# Variants of a nanobody against a Bacteroidota nucleotide-diphospho-sugar transferase

The target is a nucleotide-diphospho-sugar transferase from Bacteroidota: MVETTTINNTTTASAETIVMMVSIGNRVHLSNFTYPRLAAWAASHGYSCMLVKKKIITDDRAPHFNKLIAHRLAPGFKRYIIIDDDLMLKAGSPPLPDFDESKVGLCEDPVQSNTPAPHVKWTANTGFIAAYHHSLHLLEQAYQNGEYPYNCWDDSGKGIWGPHDQAALNNILFQKNLVHQLDSRWNYQLVVDYYTNRGKGWYKWTQSRFYRLGFYISLFLPFSKNKKLLKQSYGLHMTMGLYPKFFSLIFK

Starting nanobody, numbered sequentially along the chain: EVQLVESGGGLVQAGGSLRLSCAASGFTGTILLTDWYRQAPGKQRVVVASIFSYGSIDYSNSVKGRFTISRDNAKNTVYLQMNSLKPEDTAVYYCAAVSVTRGTGETEKYWGQGTQVTVSS

In silico complex, binder last:
Amino acid sequence: MVETTTINNTTTASAETIVMMVSIGNRVHLSNFTYPRLAAWAASHGYSCMLVKKKIITDDRAPHFNKLIAHRLAPGFKRYIIIDDDLMLKAGSPPLPDFDESKVGLCEDPVQSNTPAPHVKWTANTGFIAAYHHSLHLLEQAYQNGEYPYNCWDDSGKGIWGPHDQAALNNILFQKNLVHQLDSRWNYQLVVDYYTNRGKGWYKWTQSRFYRLGFYISLFLPFSKNKKLLKQSYGLHMTMGLYPKFFSLIFK
Amino acid sequence: EVQLVESGGGLVQAGGSLRLSCAASGFTGTILLTDWYRQAPGKQRVVVASIFSYGSIDYSNSVKGRFTISRDNAKNTVYLQMNSLKPEDTAVYYCAAVSVTRGTGETEKYWGQGTQVTVSS
């Protein structure tokens, strides 16, 4: 009996929240800037913290699917926060508020004209995933289902919807009405928001270095809407290859 | 140094049994997960069985009911009992372990060298 694994999970009462950053595939250029902040934030609220650096199950699927099974490495927590390695969190951010434990918490991607599928009422971004022990089965179902072929492009070309884990999870959560909309300050989509606010699609970022330069200049302009939102946000999702060293200096 | 050493492979007739062993040594962190993978000739490496440090176990559908994963904590060894073997089970079998460093919370994954299992028809 002494060496048996847990009976009735008697050790779970001491561990409430774990935060897990998934950074698979030689991505230290990101995680070196983002994980220390995440660990500091976690420590300030008594959360446990883990950096998943290798595929949990090694297969030919996109490594993003490992976010859906990361919780298998740390059973016995009440709440799980699973974060991409390109999401930079302010260490001084407040604790994550509780919500309906039957649901999975995600932030909305900016949407201009459509969603990637008819049942997906608002597209949820999986750069920041909050789940409870009672809702982990939804992550597992998305993992078992695998790739979901939703439209990764909006009709106007102004947004791009994440495939892989995001498509799989959006499909299940909206089908079952088990998505909880988190405050977008936890997963601020700065580049997408910048172009959306200017009536442009994300593709402008990829088409011209002048659009990228204009974006960076706008961060120094007084009274910029994007600068204000950046200041108010807790988590910056550095999509589109934003420079983590630069943002580590200005996103405090 | 960290090592995972597989043993117990060999040639067996269809319907037979083998027991693979994966002995772990040199780990400074906590092992969270030990897996058995297999790689058939010309195929990609796929997971067949997993055992987590808290005792939870998972099998691929292709081996469920025929293979049993187990762990001996005293010997720091994970076993794969393979029963009712089929020619389709012919592969190199690898064990892998995911560990975590308590001070940093960082994980690493380690692989054994592999052991050949050949099932004759």
């Amino acid at each position: 009996m002494v060496e048996t694994t847990t009976i009735n999970n008697t050790t779970t009462a001491s561990a409430e929240t774990i935060v897990m950053m998934v950074s698979i595939g030689n991505r230290v250029h990101l995680s070196n800037f983002t994980y220390p902040r995440l660990a500091a934030w976690a420590a300030s609220h008594g959360y446990s913290c883990m950096l998943v650096k290798k595929k949990i199950i090694t297969d030919d699927r996109a490594p993003h699917f490992n976010k859906l099974i990361a919780h298998r490495l740390a059973p016995g927590f009440k709440r799980y926060i699973i974060i991409d390695d390109d999401l930079m969190l302010k260490a001084g951010s407040p604790p994550l508020p509780d919500f309906d434990e039957s649901k999975v918490g995600l932030c909305e991607d900016p949407v201009q004209s459509n969603t990637p599928a008819p049942h997906v009422k608002w597209t949820a971004n999986t750069g920041f995933i909050a789940a409870y022990h009672h809702s982990l089965h939804l992550l597992e179902q998305a993992y078992q289902n695998g790739e979901y072929p939703y439209n990764c492009w909006d009709d106007s070309g102004k947004g791009i919807w994440g495939p892989h884990d995001q498509a799989a999870l959006n499909n299940i959560l909206f089908q079952k009405n088990l998505v909880h909309q988190l405050d977008s300050r936890w997963n601020y989509q700065l580049v997408v928001d910048y172009y959306t606010n200017r009536g442009k699609g994300w593709y402008k970022w990829t088409q011209s270095r002048f659009y990228r330069l204009g974006f960076y200049i706008s961060l120094f302009l007084p009274f910029s809407k994007n600068k204000k939102l950046l200041k108010q946000s807790y988590g910056l999702h550095m999509t589109m290859g934003l420079y983590p060293k630069f943002f580590s200096l200005i996103f405090k | 140094e960290v090592q995972l050493v597989e043993s117990g492979g060999g040639l067996v007739q269809a319907g037979g049994s083998l027991r693979l062993s994966c002995a772990a040594s040199g780990f400074t962190g906590t092992i969270l997960l030990t897996d058995w993978y297999r790689q058939a000739p010309g195929k990609q490496r796929v997971v067949v069985a997993s055992i987590f440090s808290y005792g939870s176990i998972d099998y691929s559908n292709s081996v469920k009911g025929r293979f049993t994963i187990s762990r001996d904590n005293a010997k720091n060894t994970v076993y794969l009992q393979m029963n009712s073997l089929k020619p389709e089970d012919t592969a190199v079998y690898y064990c892998a372990a995911v560990s975590v460093t308590r001070g940093t919370g960082e994980t690493e994954k380690y692989w054994g060298q592999g052991t050949q299992v050949t099932v004759s028809s």

All structures and outcomes described here are computed predictions, not measurements.

## 1. S53I

The predicted effect of S53I on binding is favorable. Ser53, in the binder's CDR2, has no consistent contact with the target, whereas Ile53 rests against target Pro75. Covering the nonpolar proline ring with a larger hydrophobic side chain probably accounts for the gain. This variant becomes the baseline.

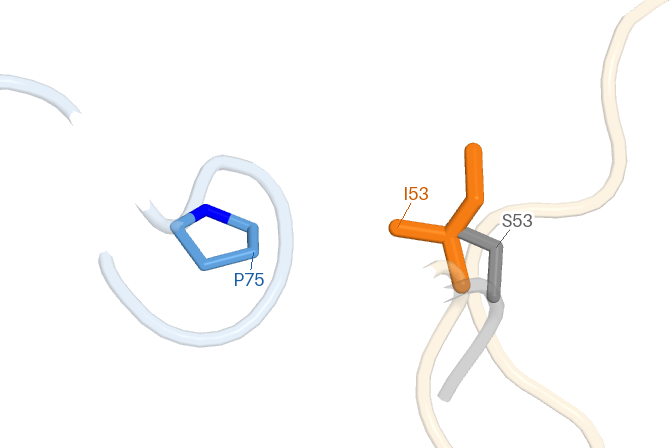
S53I beside target Pro75, with the old side chain in gray, the new one in orange and the target in blue. The close-ups each come from a single predicted structure, whose polar contacts are dashed; the description keeps to bonds found in a majority of the models.

## 2. V100T

With V100T in CDR3, the binder is expected to bind far less readily. Binder Val100 only grazes target Met50, yet replacing one methyl group with a hydroxyl leaves the complex without a reliable modelled arrangement. So light a contact does not explain so large a loss. The baseline keeps valine.

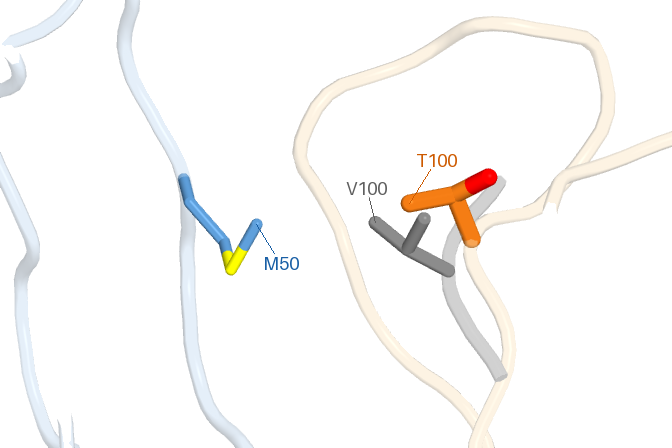
V100T with target Met50.

## 3. T30P

With T30P, the binder's modelled hold on the target is essentially unchanged. Thr30 in CDR1 makes no lasting contact, and Pro30 only brushes target Ile7. The position appears peripheral enough to accept a more constrained backbone, and the edit is not retained.

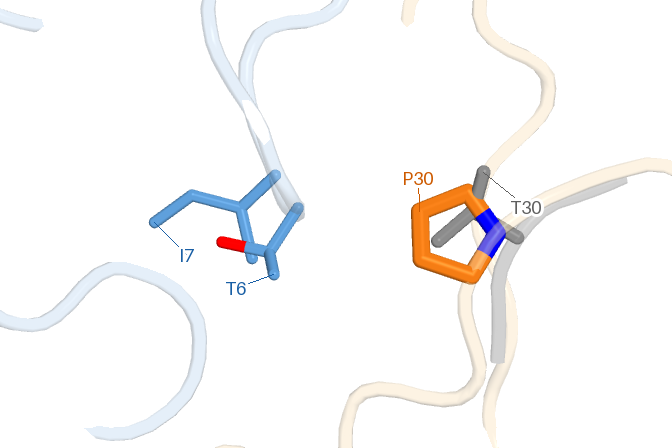
T30P near target Thr6 and Ile7.

## 4. V100L

Under V100L, predicted affinity falls sharply. The light contact between binder Val100 and target Met50 gives way to a complex that cannot be placed with confidence. Both a polar and a larger nonpolar replacement thus fare badly on this baseline. The shape of CDR3 may be sensitive here, although the contacts do not establish a cause. Val100 stays.

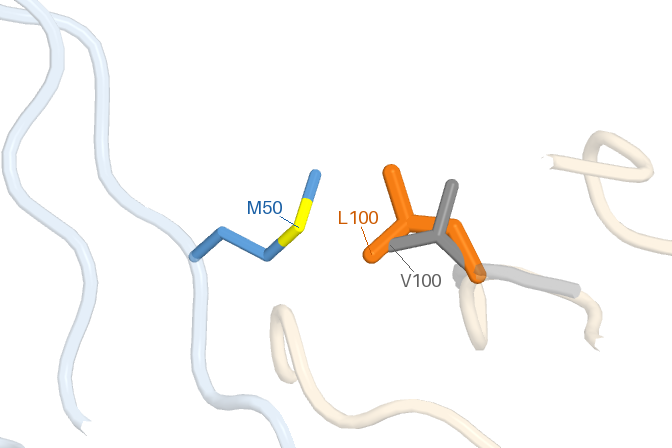
V100L laid onto the earlier design's pose, with target Met50.

## 5. K109E

Carrying K109E, the nanobody is predicted to be a stronger binder than the baseline. Lys109 in CDR3 lies against target Lys54 and hydrogen-bonds to target Thr58 and the backbone of Lys55 and Ile56. Glu109 gives up those bonds but remains against Lys54, so a pairing of like charges becomes one of opposite charges, a plausible source of the gain.

The binder also shifts. Its Val47 and Asp58 now meet target Thr58, and its Phe52 reaches target Ile56, while binder Leu33 leaves target Leu73 and binder Tyr37 leaves target Thr58. This rearrangement may contribute as well. K109E joins S53I in the baseline.

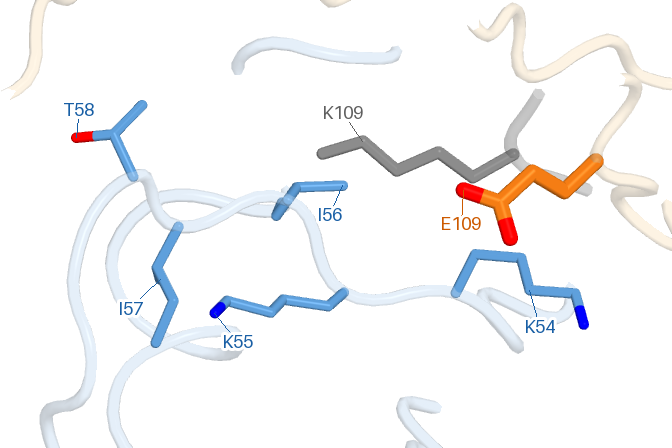
K109E alongside the target segment from Lys54 to Thr58.

## 6. D58T

The computed effect of D58T on binding is unfavorable. Asp58 in CDR2 forms a salt bridge with target Arg72 and sits against target Thr58. The neutral threonine that replaces it scarcely reaches either residue. Losing the charge pair likely outweighs a restored contact between binder Leu33 and target Leu73, and the baseline retains Asp58.

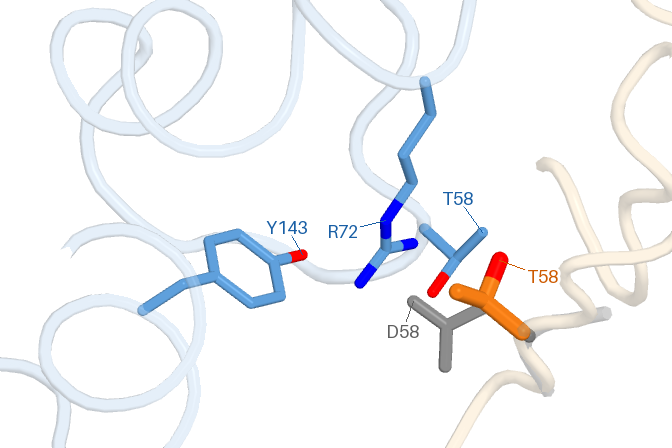
Binder edit D58T with target Thr58, Arg72 and Tyr143.

## 7. Y54S

Given Y54S, the binder is expected to bind the target much more readily. Tyr54 in CDR2 contacts only target Pro75. Ser54 keeps that contact, settles against target Arg72 and makes two hydrogen bonds to the Arg72 backbone, one through its own backbone and one through its hydroxyl. Binder Ile53 also gains target Leu73, and binder Ser56 gains Arg72.

Removing the bulky ring seems to let CDR2 sit closer to this target helix. The baseline now carries S53I+Y54S+K109E.

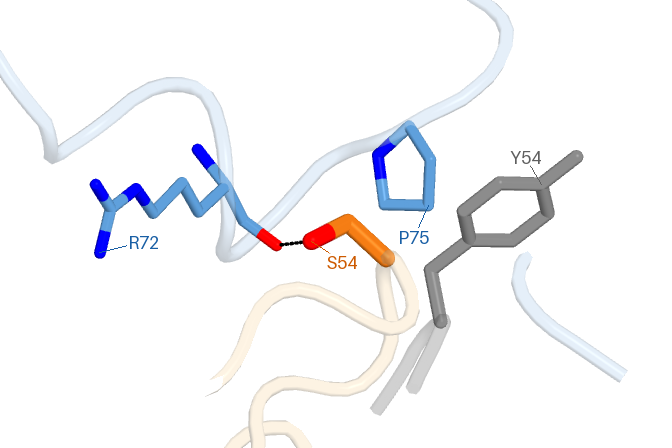
Y54S with target Arg72 and Pro75.

## 8. S56Y

With S56Y, the predicted hold on the target stays about the same. Ser56 in CDR2 touches target Arg72, and the larger Tyr56 extends to His71 and Glu140 as well. However, the backbone-to-backbone bond between binder Ser54 and Arg72 disappears, which may cancel the benefit of wider contact. The edit is set aside.

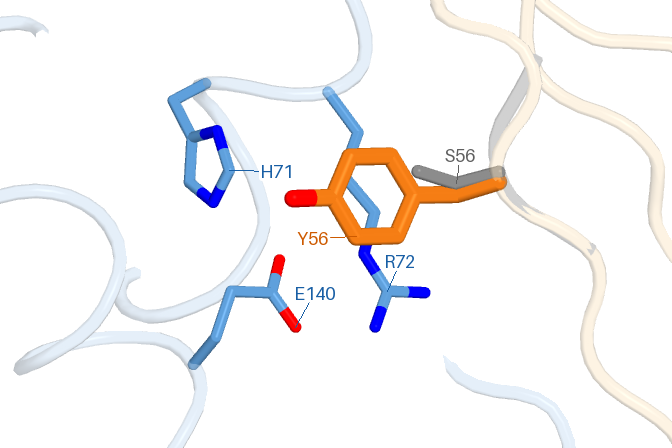
S56Y with target His71, Arg72 and Glu140.

## 9. S56W

Under S56W, computed affinity holds steady. Binder Trp56 keeps the serine's contact with target Arg72 and adds Glu140, but binder Ser54 again loses its backbone-to-backbone bond. Both aromatic residues appear to trade a close backbone fit for side-chain contact, with no net benefit. Ser56 remains.

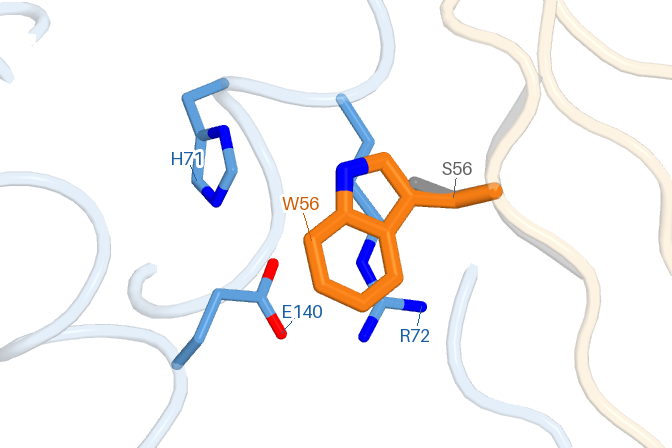
S56W with target His71, Arg72 and Glu140.

## 10. G105F

Carrying G105F, the nanobody is predicted to bind much like the baseline. Gly105 in CDR3 pairs its backbone with that of Leu51 in a target strand. Phe105 preserves this bond, adds one from its backbone to target Tyr35, and lies against target Ile7 and Asn9. Binder Leu32 also picks up Ile7, while the side chain of binder Thr107 loses its bond to the Leu51 backbone. These changes may offset one another, and the edit is not kept.

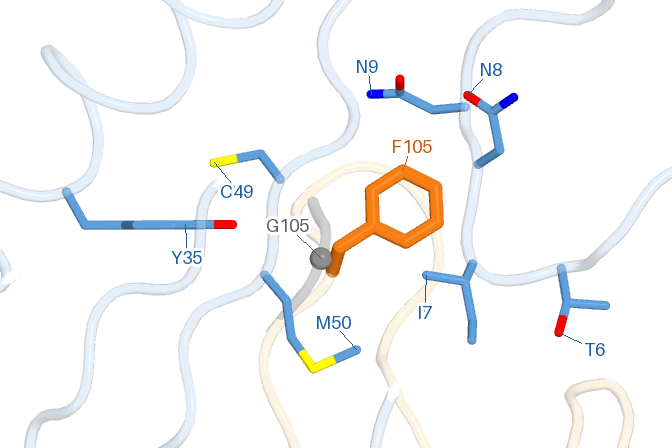
G105F among target Thr6 to Asn9, Tyr35, Cys49 and Met50.

## 11. V100T

On the current baseline, the predicted effect of V100T is negligible. Binder Thr100 loses the valine's faint contact with target Met50. The backbones of binder Tyr59 and Thr107 gain hydrogen bonds to target Thr58 and Lys53, respectively, while binder Leu32, Glu106 and Thr107 lose their respective packing against target Leu73, Leu51 and Met50.

The same edit carries a large predicted penalty in variant 2, which lacks Y54S+K109E. Those edits may anchor the binder well enough to absorb it, though neither can be credited alone. Val100 is retained.

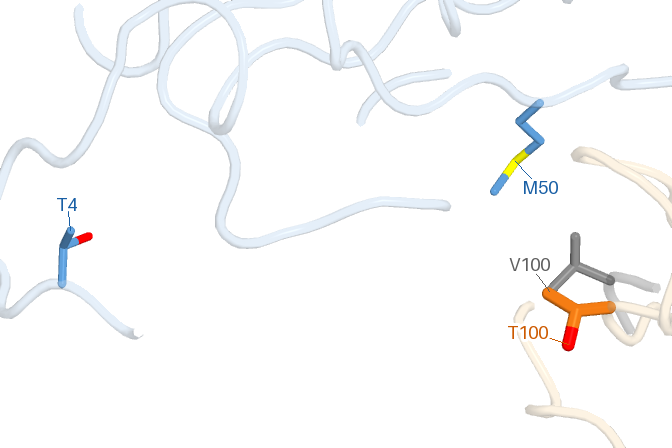
V100T with target Thr4 and Met50.

## 12. G103L

Given G103L, the binder is expected to bind as before. Gly103 in CDR3 only skims target Thr6, and Leu103 finds no consistent partner. A hydrophobic side chain presumably offers little without a surface to bury against. The baseline is unchanged.

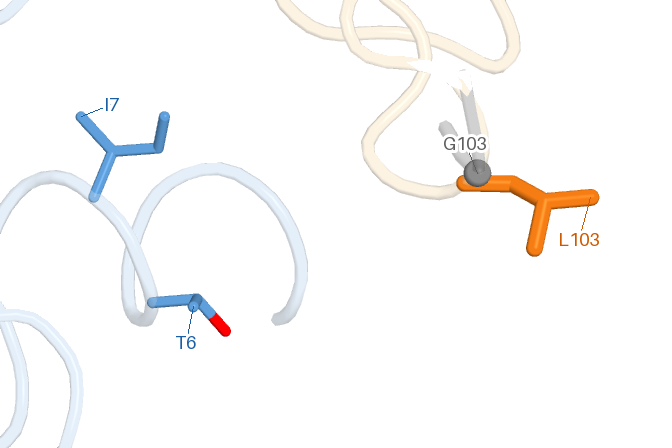
G103L near target Thr6 and Ile7.

## 13. I53L

With I53L, the modelled hold on the target neither tightens nor loosens appreciably. Binder Ile53 contacts target Leu73 and Pro75, whereas Leu53 keeps only Pro75. Together with variant 1, this suggests that nonpolar contact with the proline matters more than how the side chain branches. Ile53 stays.

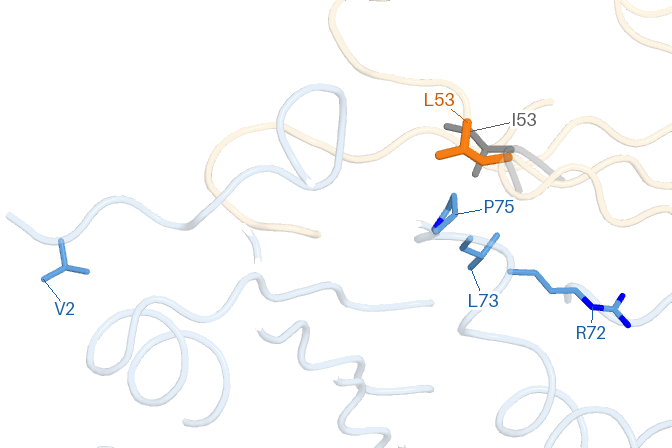
I53L with target Val2, Arg72, Leu73 and Pro75.

## 14. S56T

Under S56T, predicted affinity remains level. Binder Thr56 rests against target Arg72 just as serine does, and its extra methyl group reaches no new partner. The position appears tolerant of both small and large side chains. The edit is not carried forward.

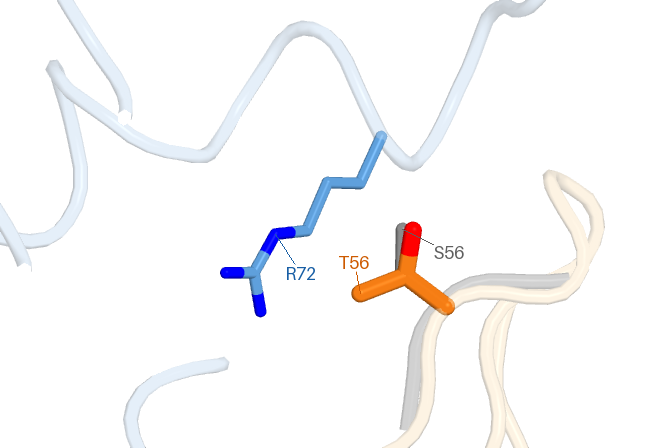
S56T with target Arg72.

## 15. F52L

Carrying F52L, the nanobody is predicted to be a far weaker binder than the baseline. Phe52 in CDR2 nestles against target Ile56, Arg72 and Leu73. Leu52 reaches the same three residues, but the binder shifts. Its Leu33, Glu106 and Thr107 lose packing against target Ile56, Leu51 and Met50, respectively, although its Val100 presses closer to Met50 and its Thr107 backbone bonds to target Lys53.

The broad, flat ring probably fills this site in a way that positions the rest of the interface, which the smaller leucine cannot reproduce. Phe52 is retained.

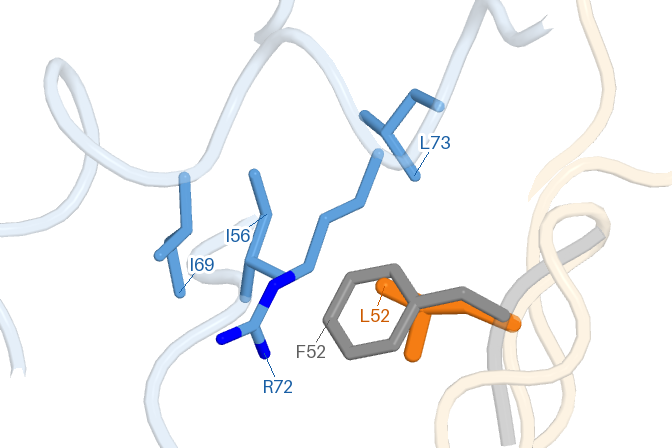
F52L with target Ile56, Ile69, Arg72 and Leu73.

## Final design and target preferences

The best design carries S53I+Y54S+K109E. It is predicted to bind far better than the starting nanobody, and its interface is modelled with confidence.

Final sequence: EVQLVESGGGLVQAGGSLRLSCAASGFTGTILLTDWYRQAPGKQRVVVASIFISGSIDYSNSVKGRFTISRDNAKNTVYLQMNSLKPEDTAVYYCAAVSVTRGTGETEEYWGQGTQVTVSS

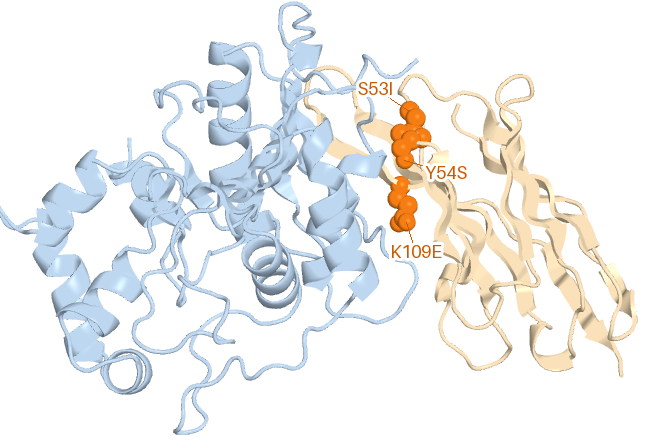
The whole final complex, with the target in pale blue, the binder in pale orange and the side chains of S53I+Y54S+K109E as orange spheres.

The predictions favor a CDR2 that fits closely around target Arg72, Leu73 and Pro75. On the binder, this means an aromatic Phe52, an aliphatic isoleucine or leucine at position 53, a small Ser54 that can hydrogen-bond to the target backbone, and an acidic Asp58 opposite Arg72. In CDR1, Leu32 adds nonpolar contact with target Met50 and Leu73, and Leu33 with target Ile56.

The predictions also favor negative charge facing the target's lysine-rich loop. In the final model, binder Glu109 and Asp35 form salt bridges with target Lys54, and binder Glu106 with target Lys53. Alongside them, binder Gly105 and Thr107 pair their backbones with that of target Leu51.

The changes to avoid in the binder, on these predictions, are leucine at position 52, bulky tyrosine at 54, loss of the acid at 58 and lysine at 109. Valine is the safest choice at 100, where tolerance of threonine depends on the rest of the design. The replacements tried at 30, 56, 103 and 105 bring no predicted advantage, even when they touch more of the target.